Researcher: The target is the phage DNA packaging protein Nu1.

Target sequence: MAEKKGAGKAKAGAASKAAKAPTALNTVPEWASTTAVAKLLGKTTRRIQQLTQDGVLETEVPPGGGARKYKTCETIQRYIAHIEQKAQETAAASSTAELNLRKLEAEVELKESQGQLHKLKTAIAEGKYIKAEEATRDLADFMAMFKKFAMNIPPRTVKSIAGYADPQTARAMEKAMRKELEDMLAVFVDAAEIGPEEAEP

Starting binder: MRRRSPYIRRLRRSAAEYLIELLARIFRRIIRAVRDDSDDDDDSDERLEALEERLRENMRAFAREMFDLMSR

Backbone model:
Amino acid sequence: MAEKKGAGKAKAGAASKAAKAPTALNTVPEWASTTAVAKLLGKTTRRIQQLTQDGVLETEVPPGGGARKYKTCETIQRYIAHIEQKAQETAAASSTAELNLRKLEAEVELKESQGQLHKLKTAIAEGKYIKAEEATRDLADFMAMFKKFAMNIPPRTVKSIAGYADPQTARAMEKAMRKELEDMLAVFVDAAEIGPEEAEP
Amino acid sequence: MRRRSPYIRRLRRSAAEYLIELLARIFRRIIRAVRDDSDDDDDSDERLEALEERLRENMRAFAREMFDLMSR
């Protein structure tokens, strides 16, 4: 095919696939093979075929017949839209997963606290059925010392952290800490109406 | 006659364990709250580490005192 037809009317046969003139502004081919699309997107031909199988990319038979090809501009645009959609889905899934993790962590902490409180209530109730001669004075003495120890913790903690937290934060922490300890002790006191004489049924 | 009731020993252990666990949760909330209010600079990080270490020291002290209470 060393014909001079390319010298004004027909170009060399290899040149018919791509404009050999360096006019990138006007030379985007309307149709591209699977291999060409893979090169354009920096992917393997296998990946391009997979995207076509998944319905992301489409092939058509060009005018004039022949093998199925991709419309170049449409295919690139569909791929870009696909990647943008996938990135949005990943970001949304990550945000949802973070929120679900925080919710799960809060639920676990709550269930652990409720379980520990239930264990304490059960132990108090079991102790309440102990006859006076067995342990009533020991129980009352322990409960009094335990209450005193627990209620000294909030002021000691706040004093110890002075200078590491601002005073308003420290006061709020002491109040919250005192409330939680008082709630614990209220269960303890309600369940344990204990004195040596009062423990005898 | 001189033995503590098994139920009293169990109660004392349960009370001590509950209090220690409760304090651990409270101290974690304190550290989290201070961290959420802090700037992200090196001085803030050192202050947070110091606060955390001081709370751990307090926790160890409270645990020792609770153990002493259990021995009475």

Modeller: All structures and binding changes here are computed by a model, not measured.

Researcher: My colleague expects R12E+L55F to bind more poorly than the starting binder. Is that the prediction?

Modeller: Yes, much more poorly. In the parent sequence, Arg12 in helix 1 rests on the target's Phe142, and Leu55 in helix 2 on its Ile161. The mutant has no reliable modelled placement, so I can't tell whether charge reversal or added bulk is responsible.

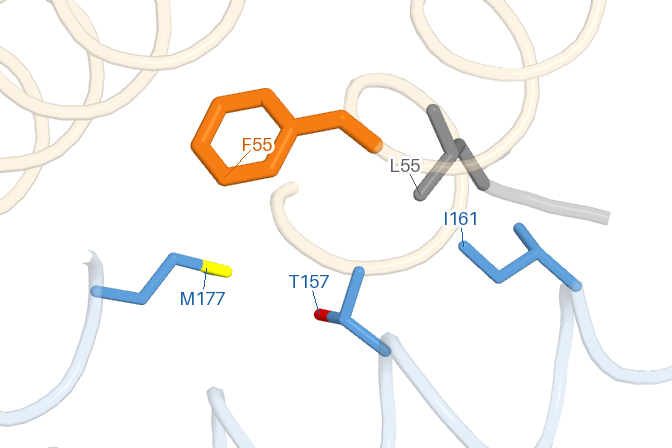
L55F beside target Thr157, Ile161 and Met177, with the old side chain gray, the new one orange and target residues blue. These views use one predicted model apiece and draw its polar contacts as dashes; the text goes by what most predictions agree on, which may be fewer bonds.

Researcher: Would L69F+M70Y tighten or loosen the grip?

Modeller: Loosen it, the model predicts. At the end of helix 2, the new rings keep the old partners, target Met145 and Phe142 respectively, but binder Phe62 loses target Phe149. Two rigid rings may fit less comfortably than the flexible chains they replace.

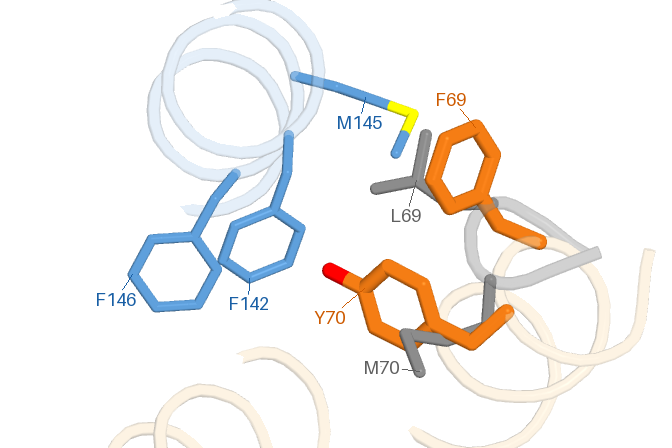
L69F+M70Y with target Phe142, Met145 and Phe146.

Researcher: Would F62L+E65H, also in helix 2, strengthen binding?

Modeller: No, predicted binding weakens. Phe62 lies against the target's Phe149, Ile153 and Arg156, whereas leucine reaches only Ile153. His65 keeps glutamate's contact with Phe149 but not its salt bridge to Arg156. Either loss could matter.

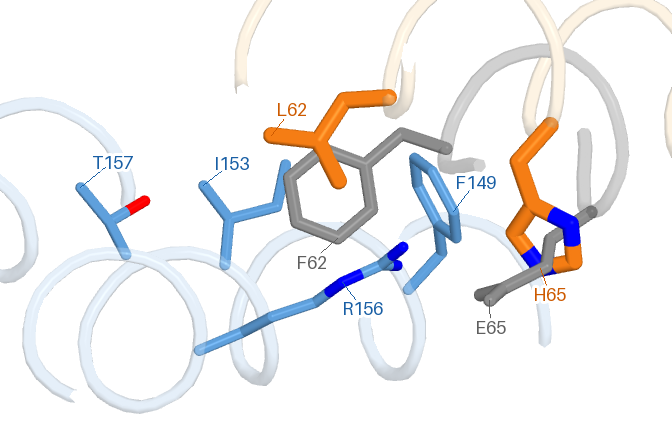
F62L+E65H with target Phe149, Ile153, Arg156 and Thr157.

Researcher: Does the binder do better with L11E+L69Y?

Modeller: No, it is predicted to do far worse. Tyr69 still meets target Met145, but Glu11 abandons leucine's contacts with the target's Ala123, Ile124 and Leu139. The binder shifts, and its Tyr7 and Arg10 lose their partners. A charge on this greasy face of helix 1 is a plausible cause, though it isn't tested alone.

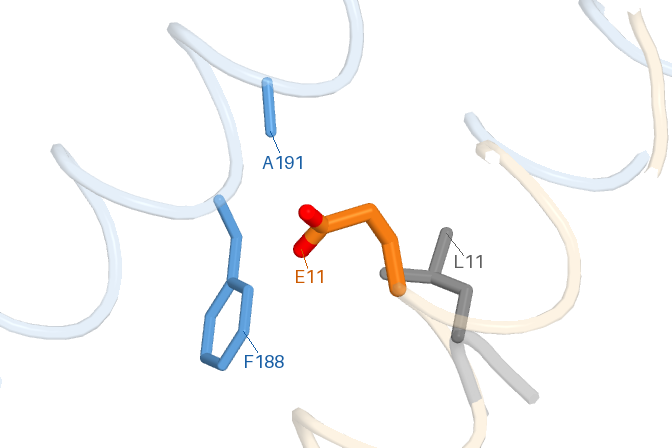
L11E near target Phe188 and Ala191, with the old binder overlaid on the new pose.

Researcher: Is V34W+L69E expected to bind more poorly than the parent sequence?

Modeller: No, predicted binding is comparable. Val34 in helix 1 only grazes the target, while tryptophan reaches its Thr169 and Met173. Glu69 keeps target Met145 and adds Phe149. However, the binder shifts and its Leu19 loses Phe149, so gains and losses may cancel.

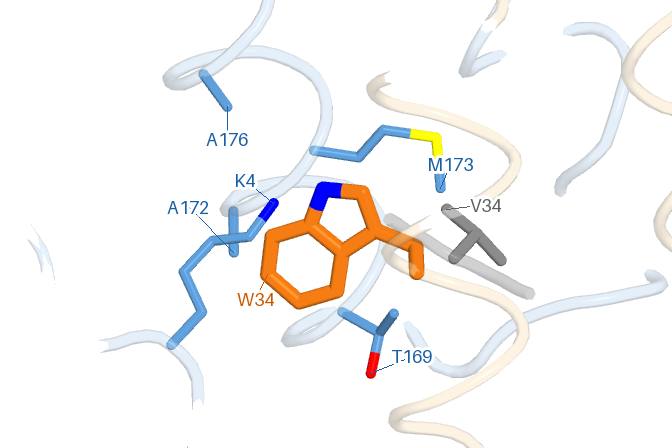
V34W with target Thr169, Ala172, Met173 and Ala176, the old binder overlaid on the new pose.

Researcher: Would A16E+E65F tighten or loosen the grip?

Modeller: Likely neither, by the prediction. Ala16 in helix 1 just brushes target Phe146, and glutamate finds no lasting partner. Phe65 stays on target Phe149 but gives up the Arg156 salt bridge. That bridge seems dispensable here, although a new one between binder Arg25 and target Glu180 may compensate.

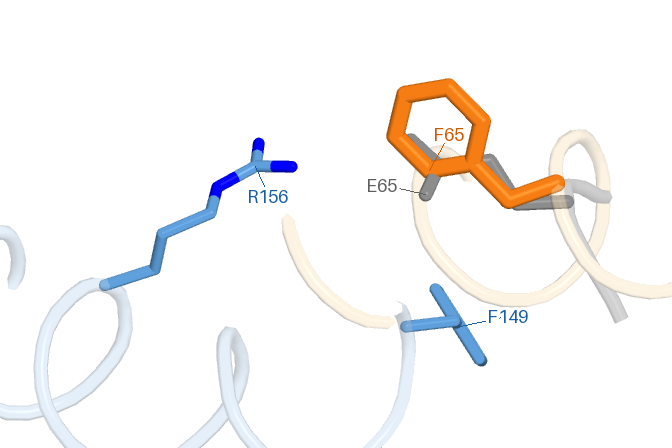
E65F with target Phe149 and Arg156.

Researcher: Would Y18R+L51W strengthen the hold?

Modeller: No, the modelled hold weakens. In helix 1, Tyr18 touches the target's Gln116, Leu117 and Met184; arginine keeps only Met184 and adds Phe188. In helix 2, Trp51 adds target Met173 to leucine's Ile161 and Tyr164. The binder moves, detaching its Tyr7 and Arg10 from target Glu126, which may outweigh the additions.

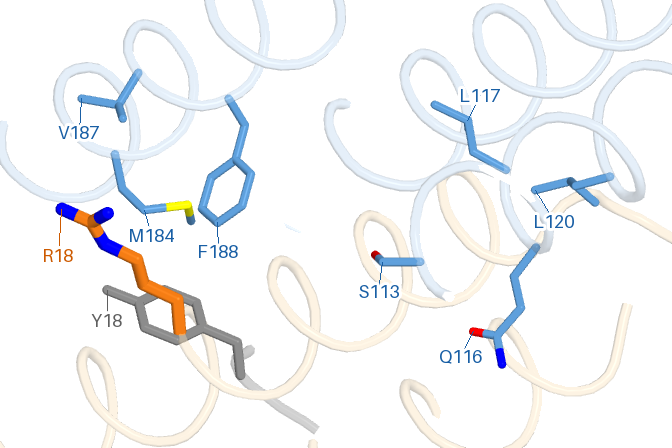
Y18R among target residues including Gln116, Leu117, Met184 and Phe188.

Researcher: Is binding better with I8L+S14R, early in helix 1?

Modeller: No, it is computed to be about the same. Leu8 retains isoleucine's contact with target Ile130 and trades Ala135 and Leu139 for Asp138. Position 14 barely reaches the target as either serine or arginine. Both sites appear to have some latitude.

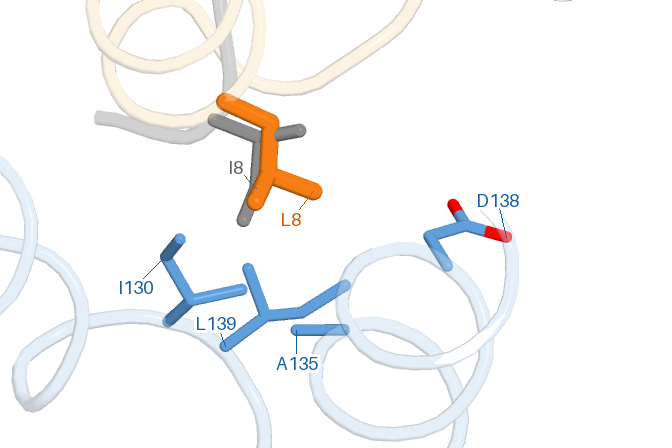
I8L with target Ile130, Ala135, Asp138 and Leu139.

Researcher: My colleague thinks L51I+R54Y binds more poorly. Do the predictions agree?

Modeller: Yes, and by a wide margin. Ile51 loses target Ile161. Arg54, a turn along helix 2, hydrogen-bonds to the target's Ser160 backbone and to Tyr164, whereas tyrosine merely leans on Tyr164. Nonpolar and polar anchoring go together, which probably explains the drop.

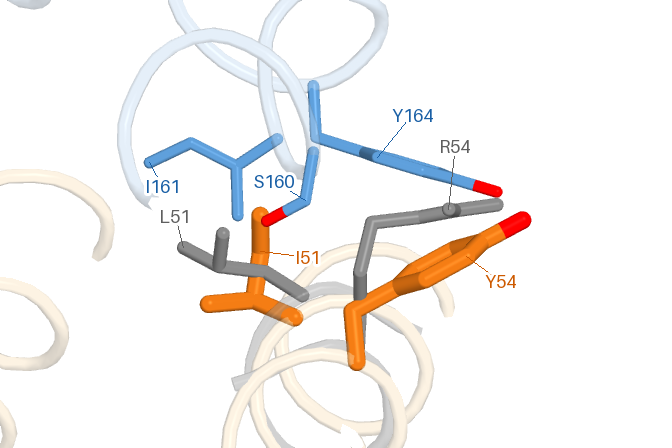
L51I+R54Y with target Ser160, Ile161 and Tyr164, the old binder overlaid on the new pose.

Researcher: Would A33T tighten or loosen the grip?

Modeller: Tighten it, according to the model. Late in helix 1, alanine hardly reaches target Met173, while the slightly larger threonine settles against it, apparently filling a gap. Binder Ile30 also gains target Met177, and binder Ala15 gains Phe188. This mutant becomes the parent sequence.

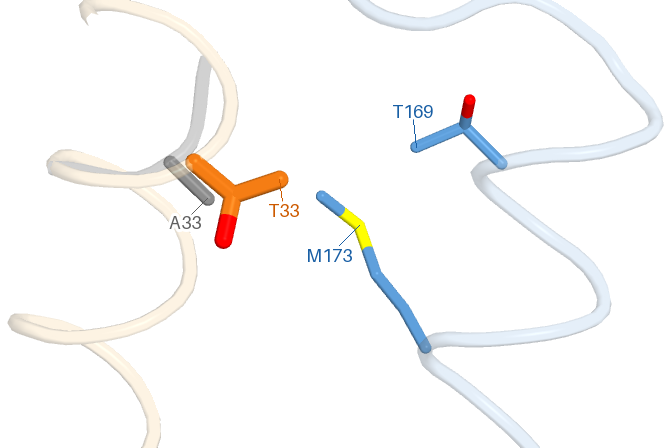
A33T with target Thr169 and Met173.

Researcher: Would I30F+L51F strengthen binding over that parent sequence?

Modeller: No, predicted binding stays roughly where it was. Phe30 keeps isoleucine's partners, target Met173 and Met177. Phe51 retains target Ile161 and Tyr164 and adds Ala165 and Met173. But binder Thr33 loses Met173, so the rings may just redistribute contact around that methionine.

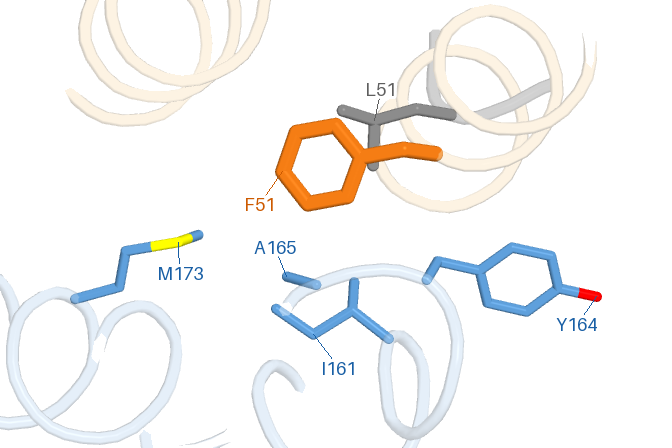
L51F with target Ile161, Tyr164, Ala165 and Met173.

Researcher: Does it bind better with L19G+L51V?

Modeller: No, far worse in the model. Leu19, midway along helix 1, nestles among the target's Phe146, Phe149, Ile153 and Met184. Glycine vacates that space and also tends to destabilize helices. Val51, like Ile51 earlier, loses target Ile161, so either substitution could contribute.

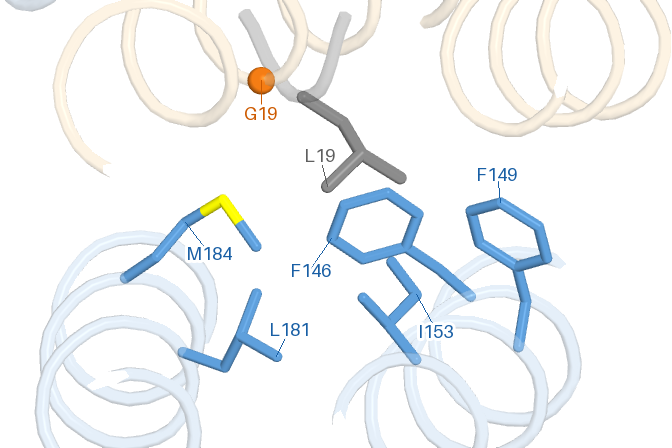
L19G with target Phe146, Phe149, Ile153, Leu181 and Met184.

Researcher: Is M66I expected to bind more poorly than the parent sequence?

Modeller: Yes, predicted binding falls. Met66 in helix 2 spans the target's Phe146 and Phe149, while isoleucine touches only Phe149. A long, flexible side chain seems necessary to reach both rings.

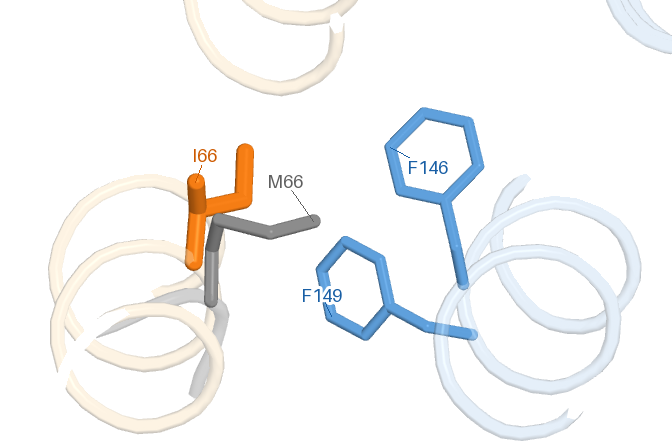
M66I with target Phe146 and Phe149.

Researcher: Would F62L alone tighten or loosen the grip?

Modeller: Neither, the model suggests. Leucine lets go of target Arg156 but this time keeps Phe149 as well as Ile153. The earlier decline with F62L+E65H may therefore reflect the histidine or the pairing, though the parent sequence has since changed.

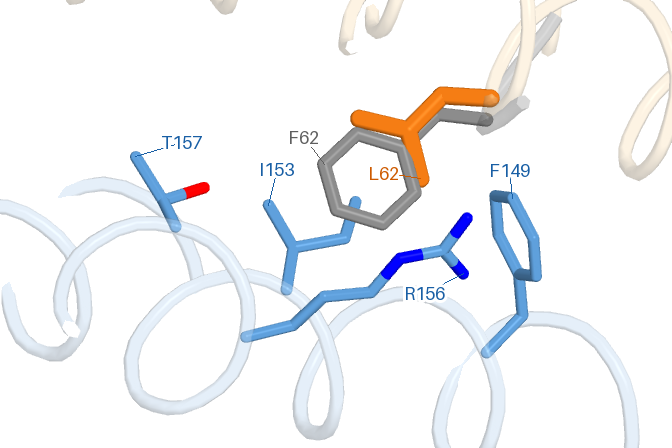
F62L with target Phe149, Ile153, Arg156 and Thr157.

Researcher: Would I8V+L69I strengthen the hold?

Modeller: Yes, it strengthens predicted binding. Val8 keeps target Leu139 and exchanges Asp138 for Ala135. Leu69 touches only target Met145, whereas isoleucine also meets Phe142 and Phe149. Binder Met66 gains Phe142, and binder Tyr7 hydrogen-bonds to the target's Ala191 backbone. Closer nonpolar fit may be the reason, but neither substitution can take sole credit. Both enter the parent sequence.

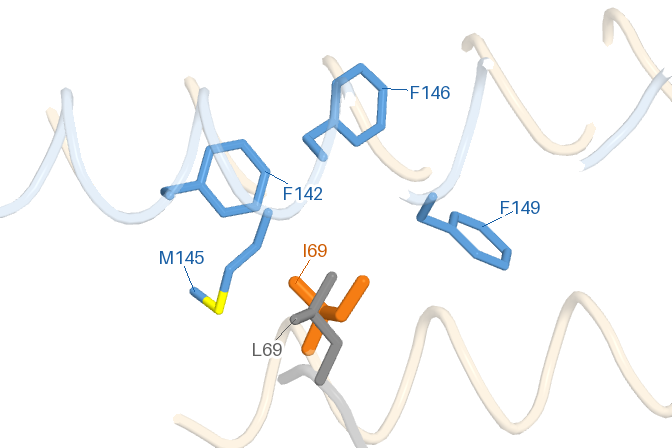
L69I with target Phe142, Met145, Phe146 and Phe149.

Researcher: Does this parent sequence bind better with F62L?

Modeller: No, the prediction is about the same. Leucine again holds target Phe149 and Ile153 without Arg156, suggesting that the ring is optional. Phe62 stays.

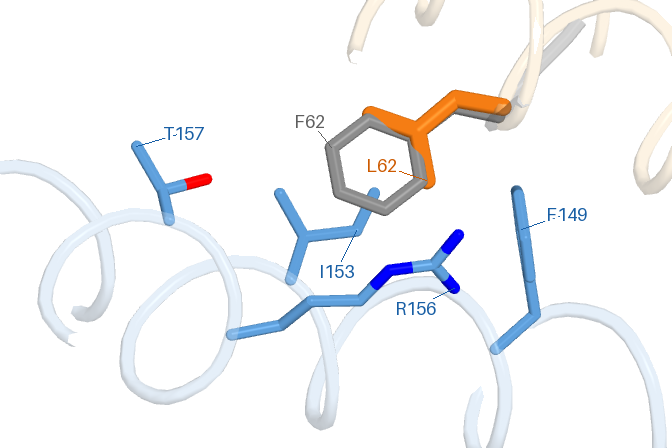
F62L beside target Phe149, Ile153, Arg156 and Thr157.

Researcher: Which design comes out best overall?

Modeller: The one carrying I8V+A33T+L69I. It is predicted to bind far better than the starting binder, with a confidently modelled interface.

Final binder: MRRRSPYVRRLRRSAAEYLIELLARIFRRIIRTVRDDSDDDDDSDERLEALEERLRENMRAFAREMFDIMSR

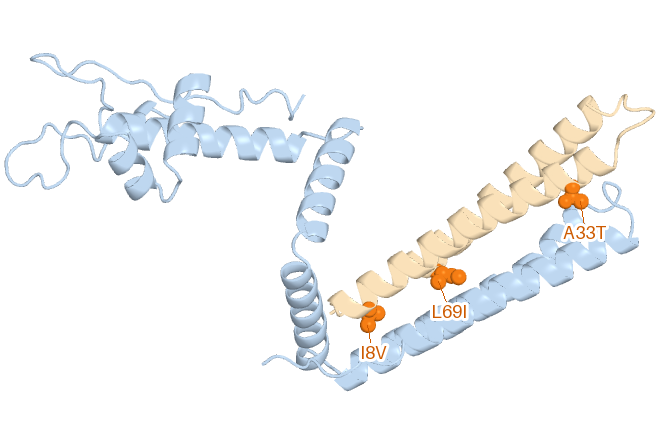
The final complex, with the target pale blue, the binder pale orange and the substituted side chains as orange spheres.

Researcher: What does this target want from a binder?

Modeller: The predictions favor two helices covering its long nonpolar surface. Binder Leu11 meets the target's Leu139 and Phe188, while Leu19, position 62, Met66 and Ile69 cover the patch around its Phe142, Phe146, Phe149 and Ile153. These positions suit hydrophobic side chains, with methionine's reach preferred at 66 and either leucine or phenylalanine at 62. Further along, the model favors binder Leu51 against target Ile161, Arg54 hydrogen-bonding to the target's Ser160 backbone, and a modest threonine at 33 against target Met173.

The predictions argue against isoleucine at 66 and, less certainly because they come in pairs, against charge at 11, glycine at 19, valine or isoleucine at 51, tyrosine at 54, and R12E+L55F. None of the mutants that introduce an aromatic ring improves predicted binding; the gains come from small adjustments in fit.